Mutating a minibinder against a tRNA-guanine transglycosylase-like protein

The binder covered a broad surface of strands, loops and part of a helix, where nonpolar side chains lay among several arginines. This surface belonged to a eukaryotic tRNA-guanine(15) transglycosylase-like domain-containing protein, of which the sequence here may be a single domain.

Target: MALRFEILGRFNRARAANLTLPHHVCQTPLFMPVGTQGTIKGLATNQLEDIGCQIILGNTYHLALRPTSELIDELGGLHKFMNWPRALLTDSGGFQMVSLLHLSDITEKGVTFQSPVDGKPMLLTPEESIQIQNRIGADIIMALDDVVKTTITGPRIEEAMYRTLRWIDRCIAAHKRPKEQNLFGIVQGGLDPVLRDICVRGLVDRNLPGW

Starting binder, 94 residues: DFEARAMVFRDDDGNVVEMFMLDDGDGTFFVVVSLDPDGDVTLSVSDDDDDSVEFTFPNLDETAVLIVAVDDNVFIIRVNPETQNIQVFFMRNS

The two are predicted to dock like this:
């Protein structure tokens, strides 16, 4: 386990806590600045440090396309590549693909889409998503899940929830750095409380550092 | 044993709301995160006795991450106001 927290102070029900991650001890409560990403968004990383940012988001999808996770890995990880010494969180990359309406297709294998850079077909699998995030080296990484629009109805919601549970097992098996990077599960089930309960129980039973 | 339930819905005012119910056998614990159409985020954590704490973060127009501690738990809340997605994450303390 590469994550722990310690409750420091009490103010009614609110707490001050230290969240210890591999690269930083984050003091809670915290709010990550608007517009932060793994690539620079108008601010250099030393400027982000100076204003007190403790954790920033890495954009897994963007980094996998440019400059690629392989190059980031060769350079010693995203912390070294962008000269950022504190905590990083990356998503799976799948959410950006699903948000682009007609650019993706989801099957049991993974998410198939056309690259927005060159139009070539790409496949993002649970295994590849974890490999990319392992190369990036974030403190918290996210499992690839089968994302559906919350408001749809019908069997697709149940399909997405159960696939997400099958995919967490593939993510766990592919994860080569469980002592350095914390894999979080994603709860699915749409607006169906029974399906969400099944998903949460399944994620809890997998003994993940977060969900 | 630990039990958790989660639901997401859109209320009559257009807010996207995620509600978690946590039950550790000794009591029930509610976490409610609301994202309104203007990008305001409200986090409320309460128990069966209506004892609650509330955090408000106005005018989110891009993805944001919040990490807060309530009682013996730390939560990560990831909000994307452009897509109206809310994700609440629980942590297993090691």
């Amino acid at each position: 386990m590469a994550l722990r927290f310690e409750i420091l102070g009490r103010f009614n029900r609110a707490r001050a806590a230290n969240l210890t991650l591999p690269h930083h001890v984050c003091q809670t409560p915290l709010f990550m600045p608007v517009g932060t990403q793994g690539t620079i968004k108008g601010l250099a990383t030393n400027q982000l440090e100076d204003i007190g940012c403790q954790i920033i988001l890495g954009n897994t999808y963007h980094l996998a396309l440019r400059p690629t996770s392989e190059l980031i890995d060769e350079l010693g990880g995203l912390h070294k590549f962008m000269n950022w010494p504190r905590a990083l969180l990356t998503d799976s990359g799948g959410f950006q693909m699903v948000s682009l309406l007609h650019l993706s297709d989801i099957t049991e294998k993974g998410v198939t889409f056309q690259s927005p850079v060159d139009g070539k077909p790409m496949l993002l699998t649970p295994e590849e998503s974890i490999q990319i995030q392992n190369r990036i080296g974030a403190d918290i990484i996210m499992a690839l899940d089968d994302v559906v629009k919350t408001t749809i109805t019908g069997p697709r919601i149940e399909e997405a929830m159960y696939r997400t549970l099958r995919w967490i097992d593939r993510c766990i098996a592919a994860h080569k750095r469980p002592k350095e990077q914390n894999l979080f599960g994603i709860v699915q089930g749409g607006l169906d409380p029974v399906l969400r309960d099944i998903c949460v129980r399944g994620l809890v039973d997998r003994n993940l550092p977060g969900w | 044993d630990f039990e958790a339930r989660a639901m997401v819905f859109r209320d009559d005012d257009g807010n996207v709301v995620e509600m978690f119910m946590l039950d550790d056998g000794d009591g029930t614990f509610f976490v409610v995160v609301s994202l309104d159409p203007d990008g305001d985020v409200t986090l409320s954590v309460s128990d069966d006795d209506d004892d609650s704490v509330e955090f408000t973060f106005p005018n989110l127009d891009e993805t944001a991450v919040l990490i807060v501690a309530v009682d013996d738990n730390v939560f990560i809340i990831r909000v994307n106001p452009e897509t109206q997605n809310i994700q609440v994450f629980f942590m297993r303390n090691s």

All structures and binding changes here were predicted by computation, and none was observed in an experiment. Each mutant was made from the working design, the best binder up to that point, and compared with it.

D71E lengthened an acidic binder loop residue that formed salt bridges and backbone hydrogen bonds with target R13 and R15. When we introduced it, predicted binding held steady. The glutamate gave up R13 but kept its bonds to R15, which was apparently enough. The working design retained D71.

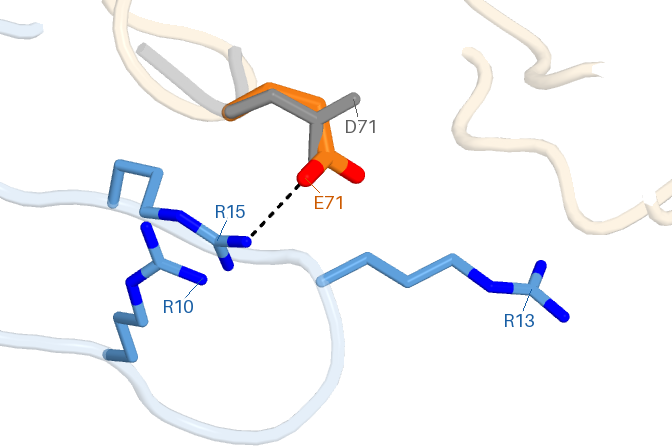
D71E beside target R10, R13 and R15, with the old side chain gray, the new one orange and target residues blue. Only one of the repeated predictions is pictured each time, with dashes for its possible hydrogen bonds; the text follows the consensus of the predictions, so the two can differ.

V70A shortened a side chain in binder strand 6 that rested against target R13. On assessment, the model rated the mutant level with the working design. Alanine only grazed target R13 and R15, so the valine's packing probably contributed little. V70 stayed.

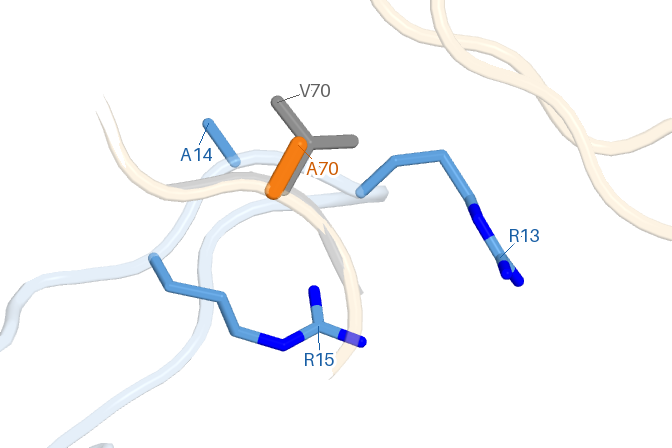
V70A with target R13, A14 and R15.

D61Q removed a charge from a binder loop position with no lasting target contact. The mutant was expected to bind as avidly as the working design and was set aside. Glutamine found no partner either, although binder A4 came to lie against target W211.

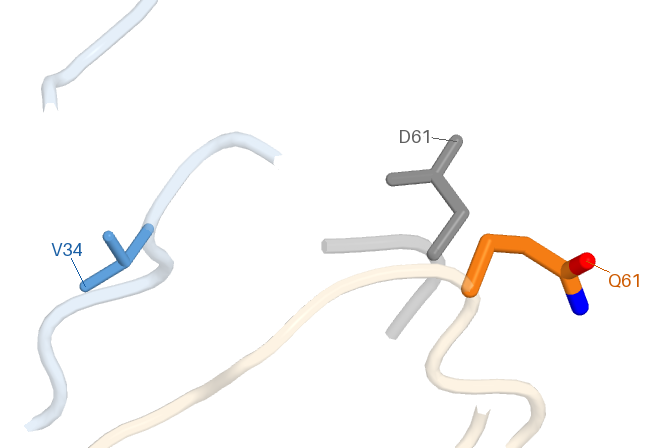
D61Q with target V34.

A6L enlarged a residue in binder strand 1 that brushed target P193, R196 and D197. With leucine in place, we saw no real change in predicted binding. It made only glancing contact with target R196 and V200, while binder F2, V65 and V70 lost some packing. The extra bulk seemed to have nothing to fill, and A6 remained.

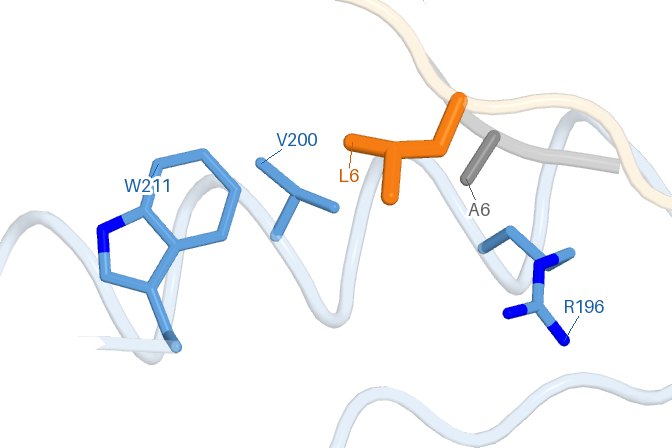
A6L with target R196, V200 and W211.

F9H put a more polar ring in binder strand 1, where phenylalanine just reached target L191. The mutant performed like the working design in the model and was not kept. Histidine was equally peripheral, which suggested that ring chemistry mattered little here.

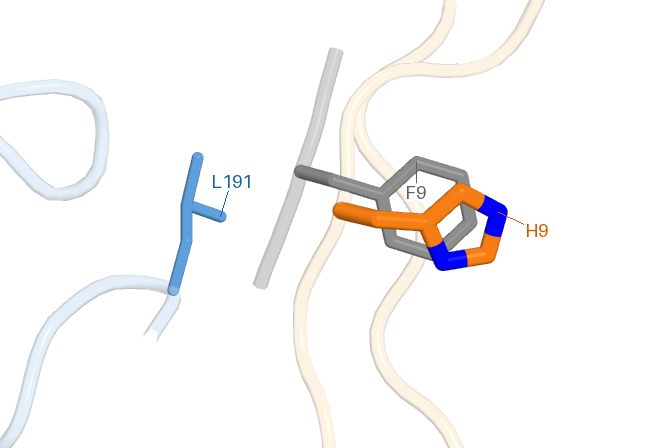
F9H with target L191.

N85W placed a large aromatic group in binder strand 8, where asparagine had skimmed target F95. This binder was predicted to hold the target about as well as the working design. Tryptophan did settle against target F95 and V147, and binder A4 met target W211, but the added contact brought no evident benefit. N85 was retained.

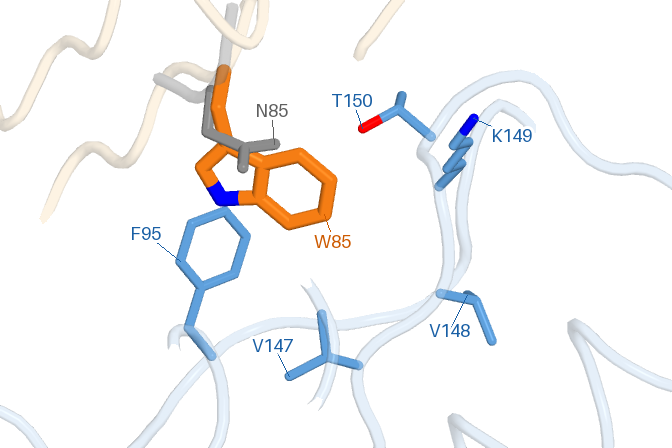
N85W with target F95, V147, K149 and T150.

V8L extended a side chain in binder strand 1 that sat against target T150, L191 and R196. Once it was introduced, the model showed tighter binding. Leucine kept the same partners, while binder A4 gained packing on target W211 and binder N93 on target R4. The A4 contact had also appeared in neutral mutants, so a likelier explanation was that the longer side chain fitted better between L191 and the hydrocarbon part of R196. V8L entered the working design.

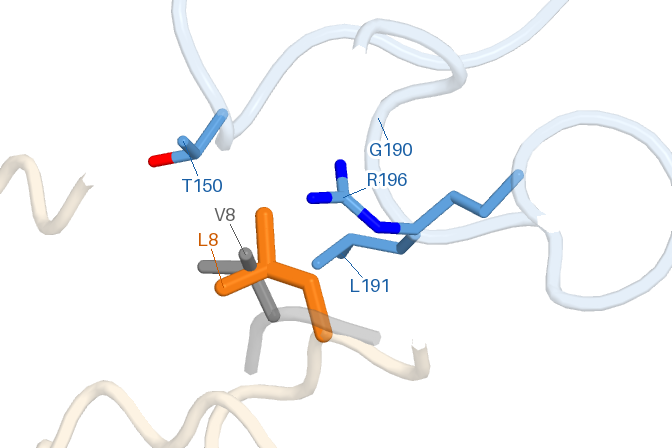
V8L with target T150, G190, L191 and R196.

V65I added a methyl group in binder strand 6, where valine paired backbone to backbone with target M32 and leaned on that residue. When assessed, the mutant matched the working design in predicted binding. Isoleucine preserved both interactions and reached nothing new, so the additional carbon appeared unnecessary. V65 stayed.

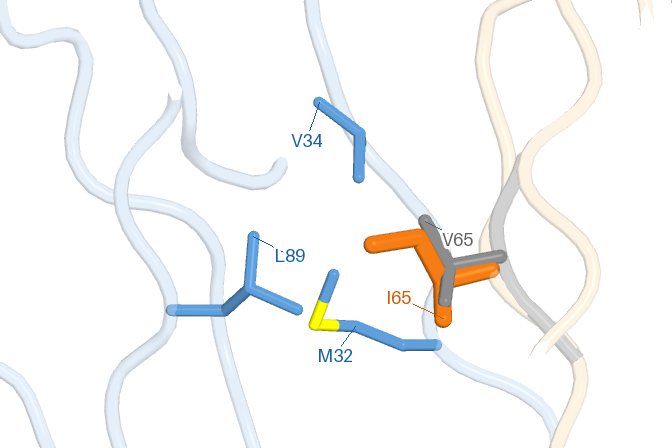
V65I with target M32, V34 and L89.

I67H changed a residue in binder strand 6 that nestled against target L19, T28 and L30 and hydrogen-bonded to the L30 backbone. The mutant was expected to bind far less avidly than the working design. The model could not place it on the target with confidence, so no new contacts could be read. A polar, flat ring probably suited this largely greasy patch poorly, since burying its nitrogens without partners would be costly. I67 was kept.

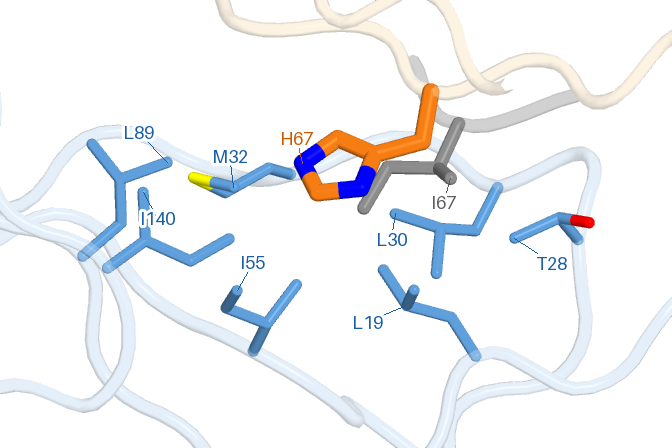
I67H with target L19, T28, L30, I55 and L89.

D72E lengthened the binder loop residue that formed a salt bridge with target R10. Introducing it left predicted binding where it was. Glutamate made the same bridge, suggesting that the flexible arginine could meet either acid. The working design continued with D72.

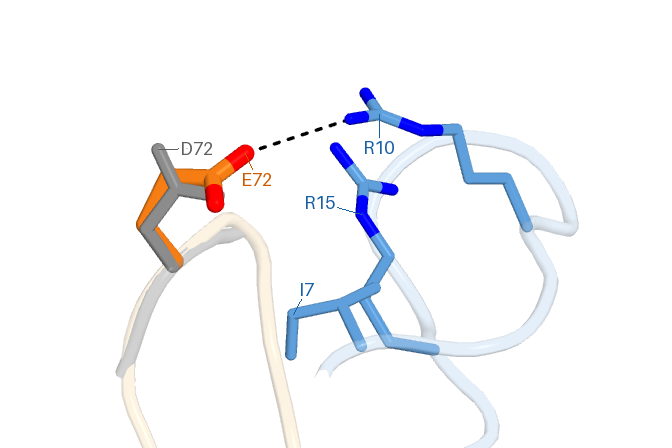
D72E with target I7, R10 and R15.

V65S put a small polar side chain in place of the binder valine that paired with and packed against target M32. In the computed comparison, it performed like the working design and was not adopted. Serine kept both interactions, though nearby binder I67 lost touch with target T28. Since isoleucine had also been tolerated, position 65 seemed to contribute mainly through its backbone.

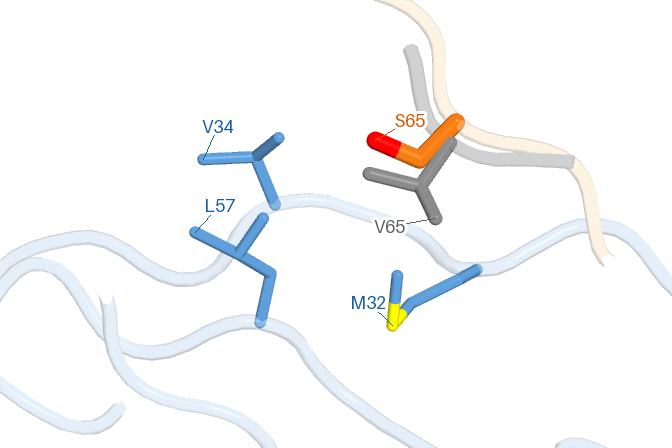
V65S with target M32, V34 and L57.

D71N removed the charge from the binder aspartate that bridged to target R13 and R15, while roughly preserving its shape. This binder was predicted to bind less avidly than the working design. Asparagine kept the backbone hydrogen bonds but lost both salt bridges and the packing on R13. Glutamate had kept the R15 bridge at no apparent cost, so negative charge was probably what this site needed. D71 stayed.

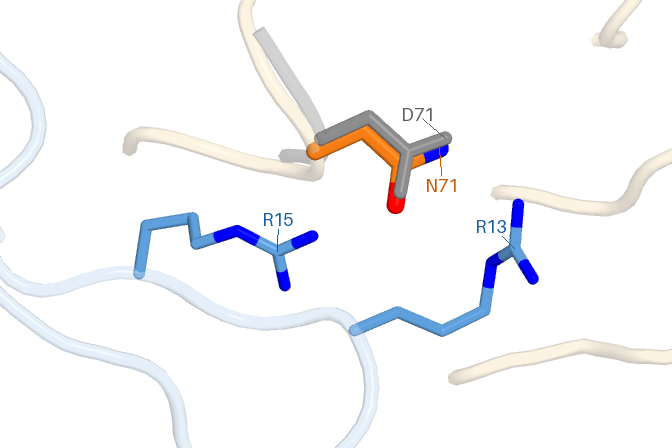
D71N with target R13 and R15.

S94E altered the binder's C-terminal serine, which hydrogen-bonded to the backbone of target L3. When we made this change, modelled binding was steady. Glutamate lost that bond and lay against target R4, which binder N93 no longer packed on. The gain and losses may have balanced, and S94 remained.

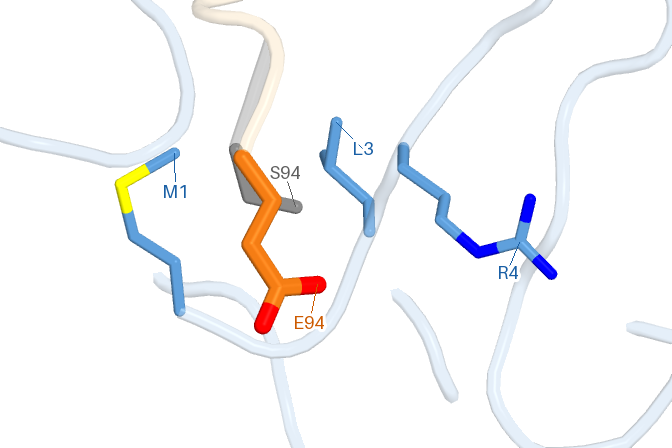
S94E with target M1, L3 and R4.

S94D replaced the same serine, bonded to target L3, with the shorter acid. On assessment, it underperformed the working design in predicted binding and was dropped. Aspartate rested on target M1, and both the L3 bond and the contact between binder N93 and target R4 disappeared. Glutamate had suffered those losses too, so they could not be the whole explanation. Perhaps only the longer acid could compensate by reaching R4.

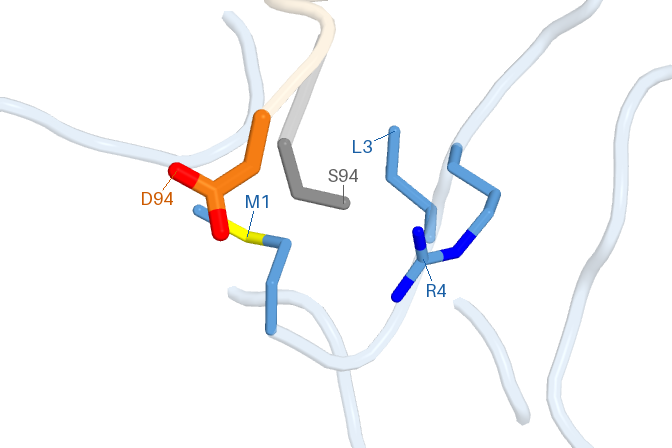
S94D with target M1, L3 and R4.

M7D put an acid in binder strand 1, where methionine made only slight contact with target R196. The mutant was expected to bind far more avidly than the working design. Aspartate itself merely grazed target P193 and R196, but its neighbors gained hydrogen bonds, from binder R5 to the P193 backbone and from the binder A6 backbone to R196. Farther away, binder V45 replaced V70 and D71 in packing on target R13. Negative charge near R196 may have helped the strand seat more closely, although D7 showed no salt bridge of its own. M7D joined V8L in the working design.

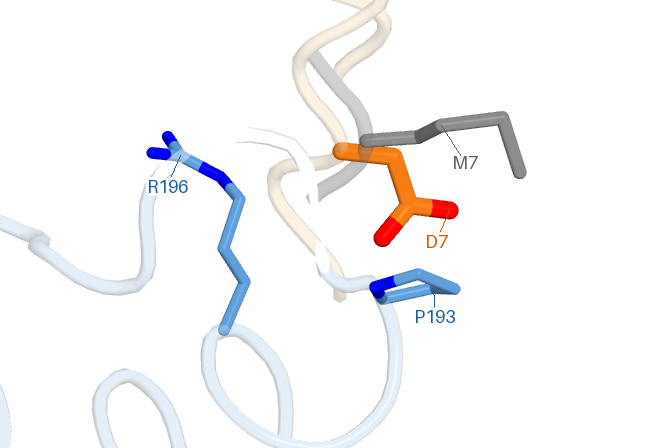
M7D with target P193 and R196.

Q87K added a positive charge to binder strand 8, where glutamine lightly touched target I186. With lysine introduced, predicted binding stayed about the same. It hydrogen-bonded to the backbone of target V187 but sat close to the like charge of target R196, and repulsion may have offset the new bond. Q87 was retained.

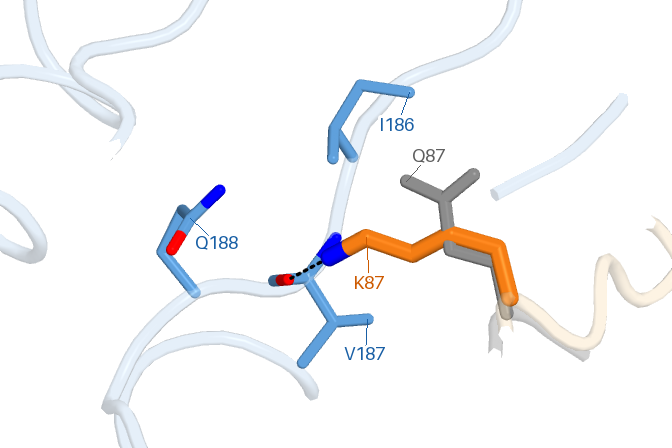
Q87K with target I186, V187 and Q188.

R92Q neutralized a residue in the binder's tail that lay against target M1, hydrogen-bonded to target N207 and paired with the backbone of target P209. When assessed, the mutant outperformed the working design in predicted binding. Glutamine gave up the N207 bond, kept the other interactions and added packing on P209. A closer fit may have helped, as may having less positive charge facing an arginine-rich target. R92Q was carried forward.

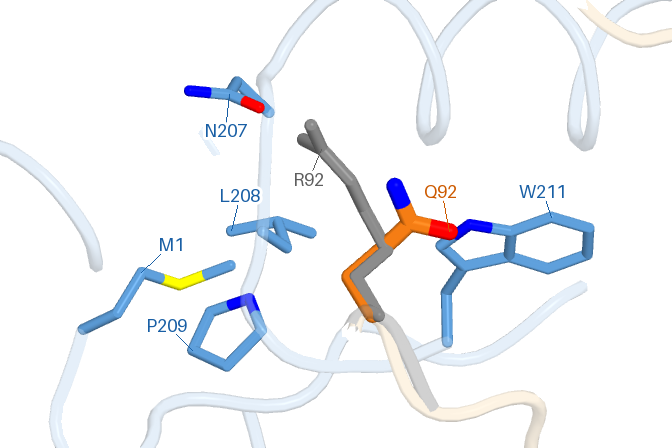
R92Q with target M1, N207, P209 and W211.

M91H replaced a methionine in binder strand 8 that packed against target L19 and F184. This binder was predicted to bind far less avidly than the working design. Histidine left both nonpolar partners and hydrogen-bonded to the backbone of target P209, while binder Q92 lost its own backbone bond to that residue. The polar ring probably both vacated a hydrophobic site and disturbed the pairing next door. M91 was kept.

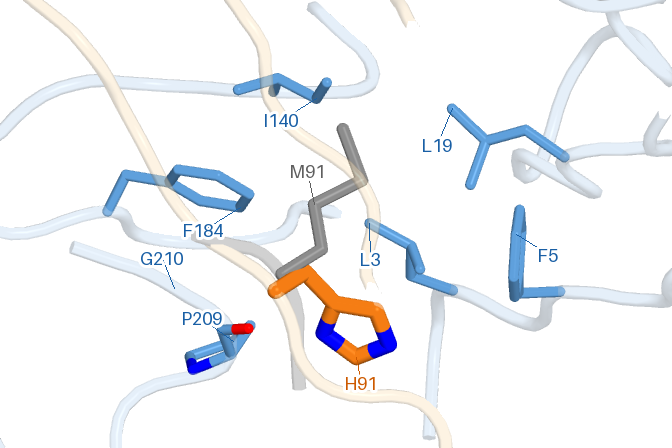
M91H with target L3, F5, L19, F184 and P209.

The best design overall carried M7D/V8L/R92Q. It was predicted to bind far better than the starting binder, and its interface was modelled with confidence.

Final binder: DFEARADLFRDDDGNVVEMFMLDDGDGTFFVVVSLDPDGDVTLSVSDDDDDSVEFTFPNLDETAVLIVAVDDNVFIIRVNPETQNIQVFFMQNS

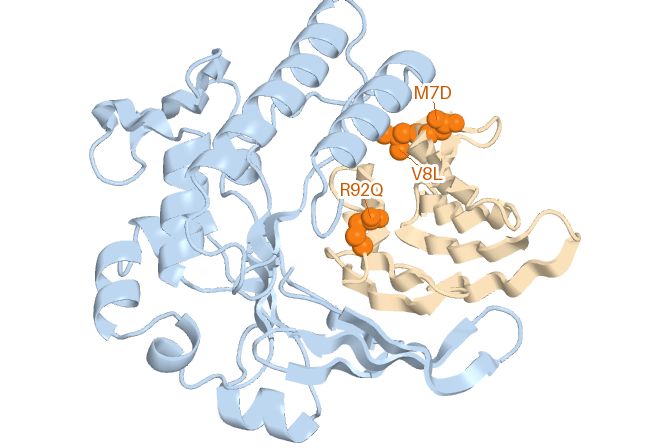
The whole final complex, with the target pale blue, the binder pale orange and the side chains that differ from the start as orange spheres.

The predictions favored a hydrophobic center, with binder I67 against target L19, T28, L30 and I55, and binder M91 against target L19 and F184. Histidine at either position was very costly in the model. Binder V74, I76 and F89 extended this nonpolar surface over target F5, F184, M142, I186 and W211, though they were never varied. Backbone pairing ran alongside it, from binder 63, 65, 67, 69 and 71 to target V34, M32, L30, R15 and R13, and from binder 90 and 92 to target W211 and P209.

Around that center, the predictions favored acids near the target's arginines: aspartate or glutamate at binder 71 by R15 and at 72 by R10, and aspartate at 7 near R196. They also preferred leucine to valine at binder 8, against target L191 and R196, and neutral glutamine to arginine at 92. Besides polar rings in the center, the changes to avoid were loss of the charge at 71 and aspartate at 94. Extra bulk at binder 6, 65 or 85 gave no predicted advantage, nor did the substitutions tried at 9, 61, 70 and 87.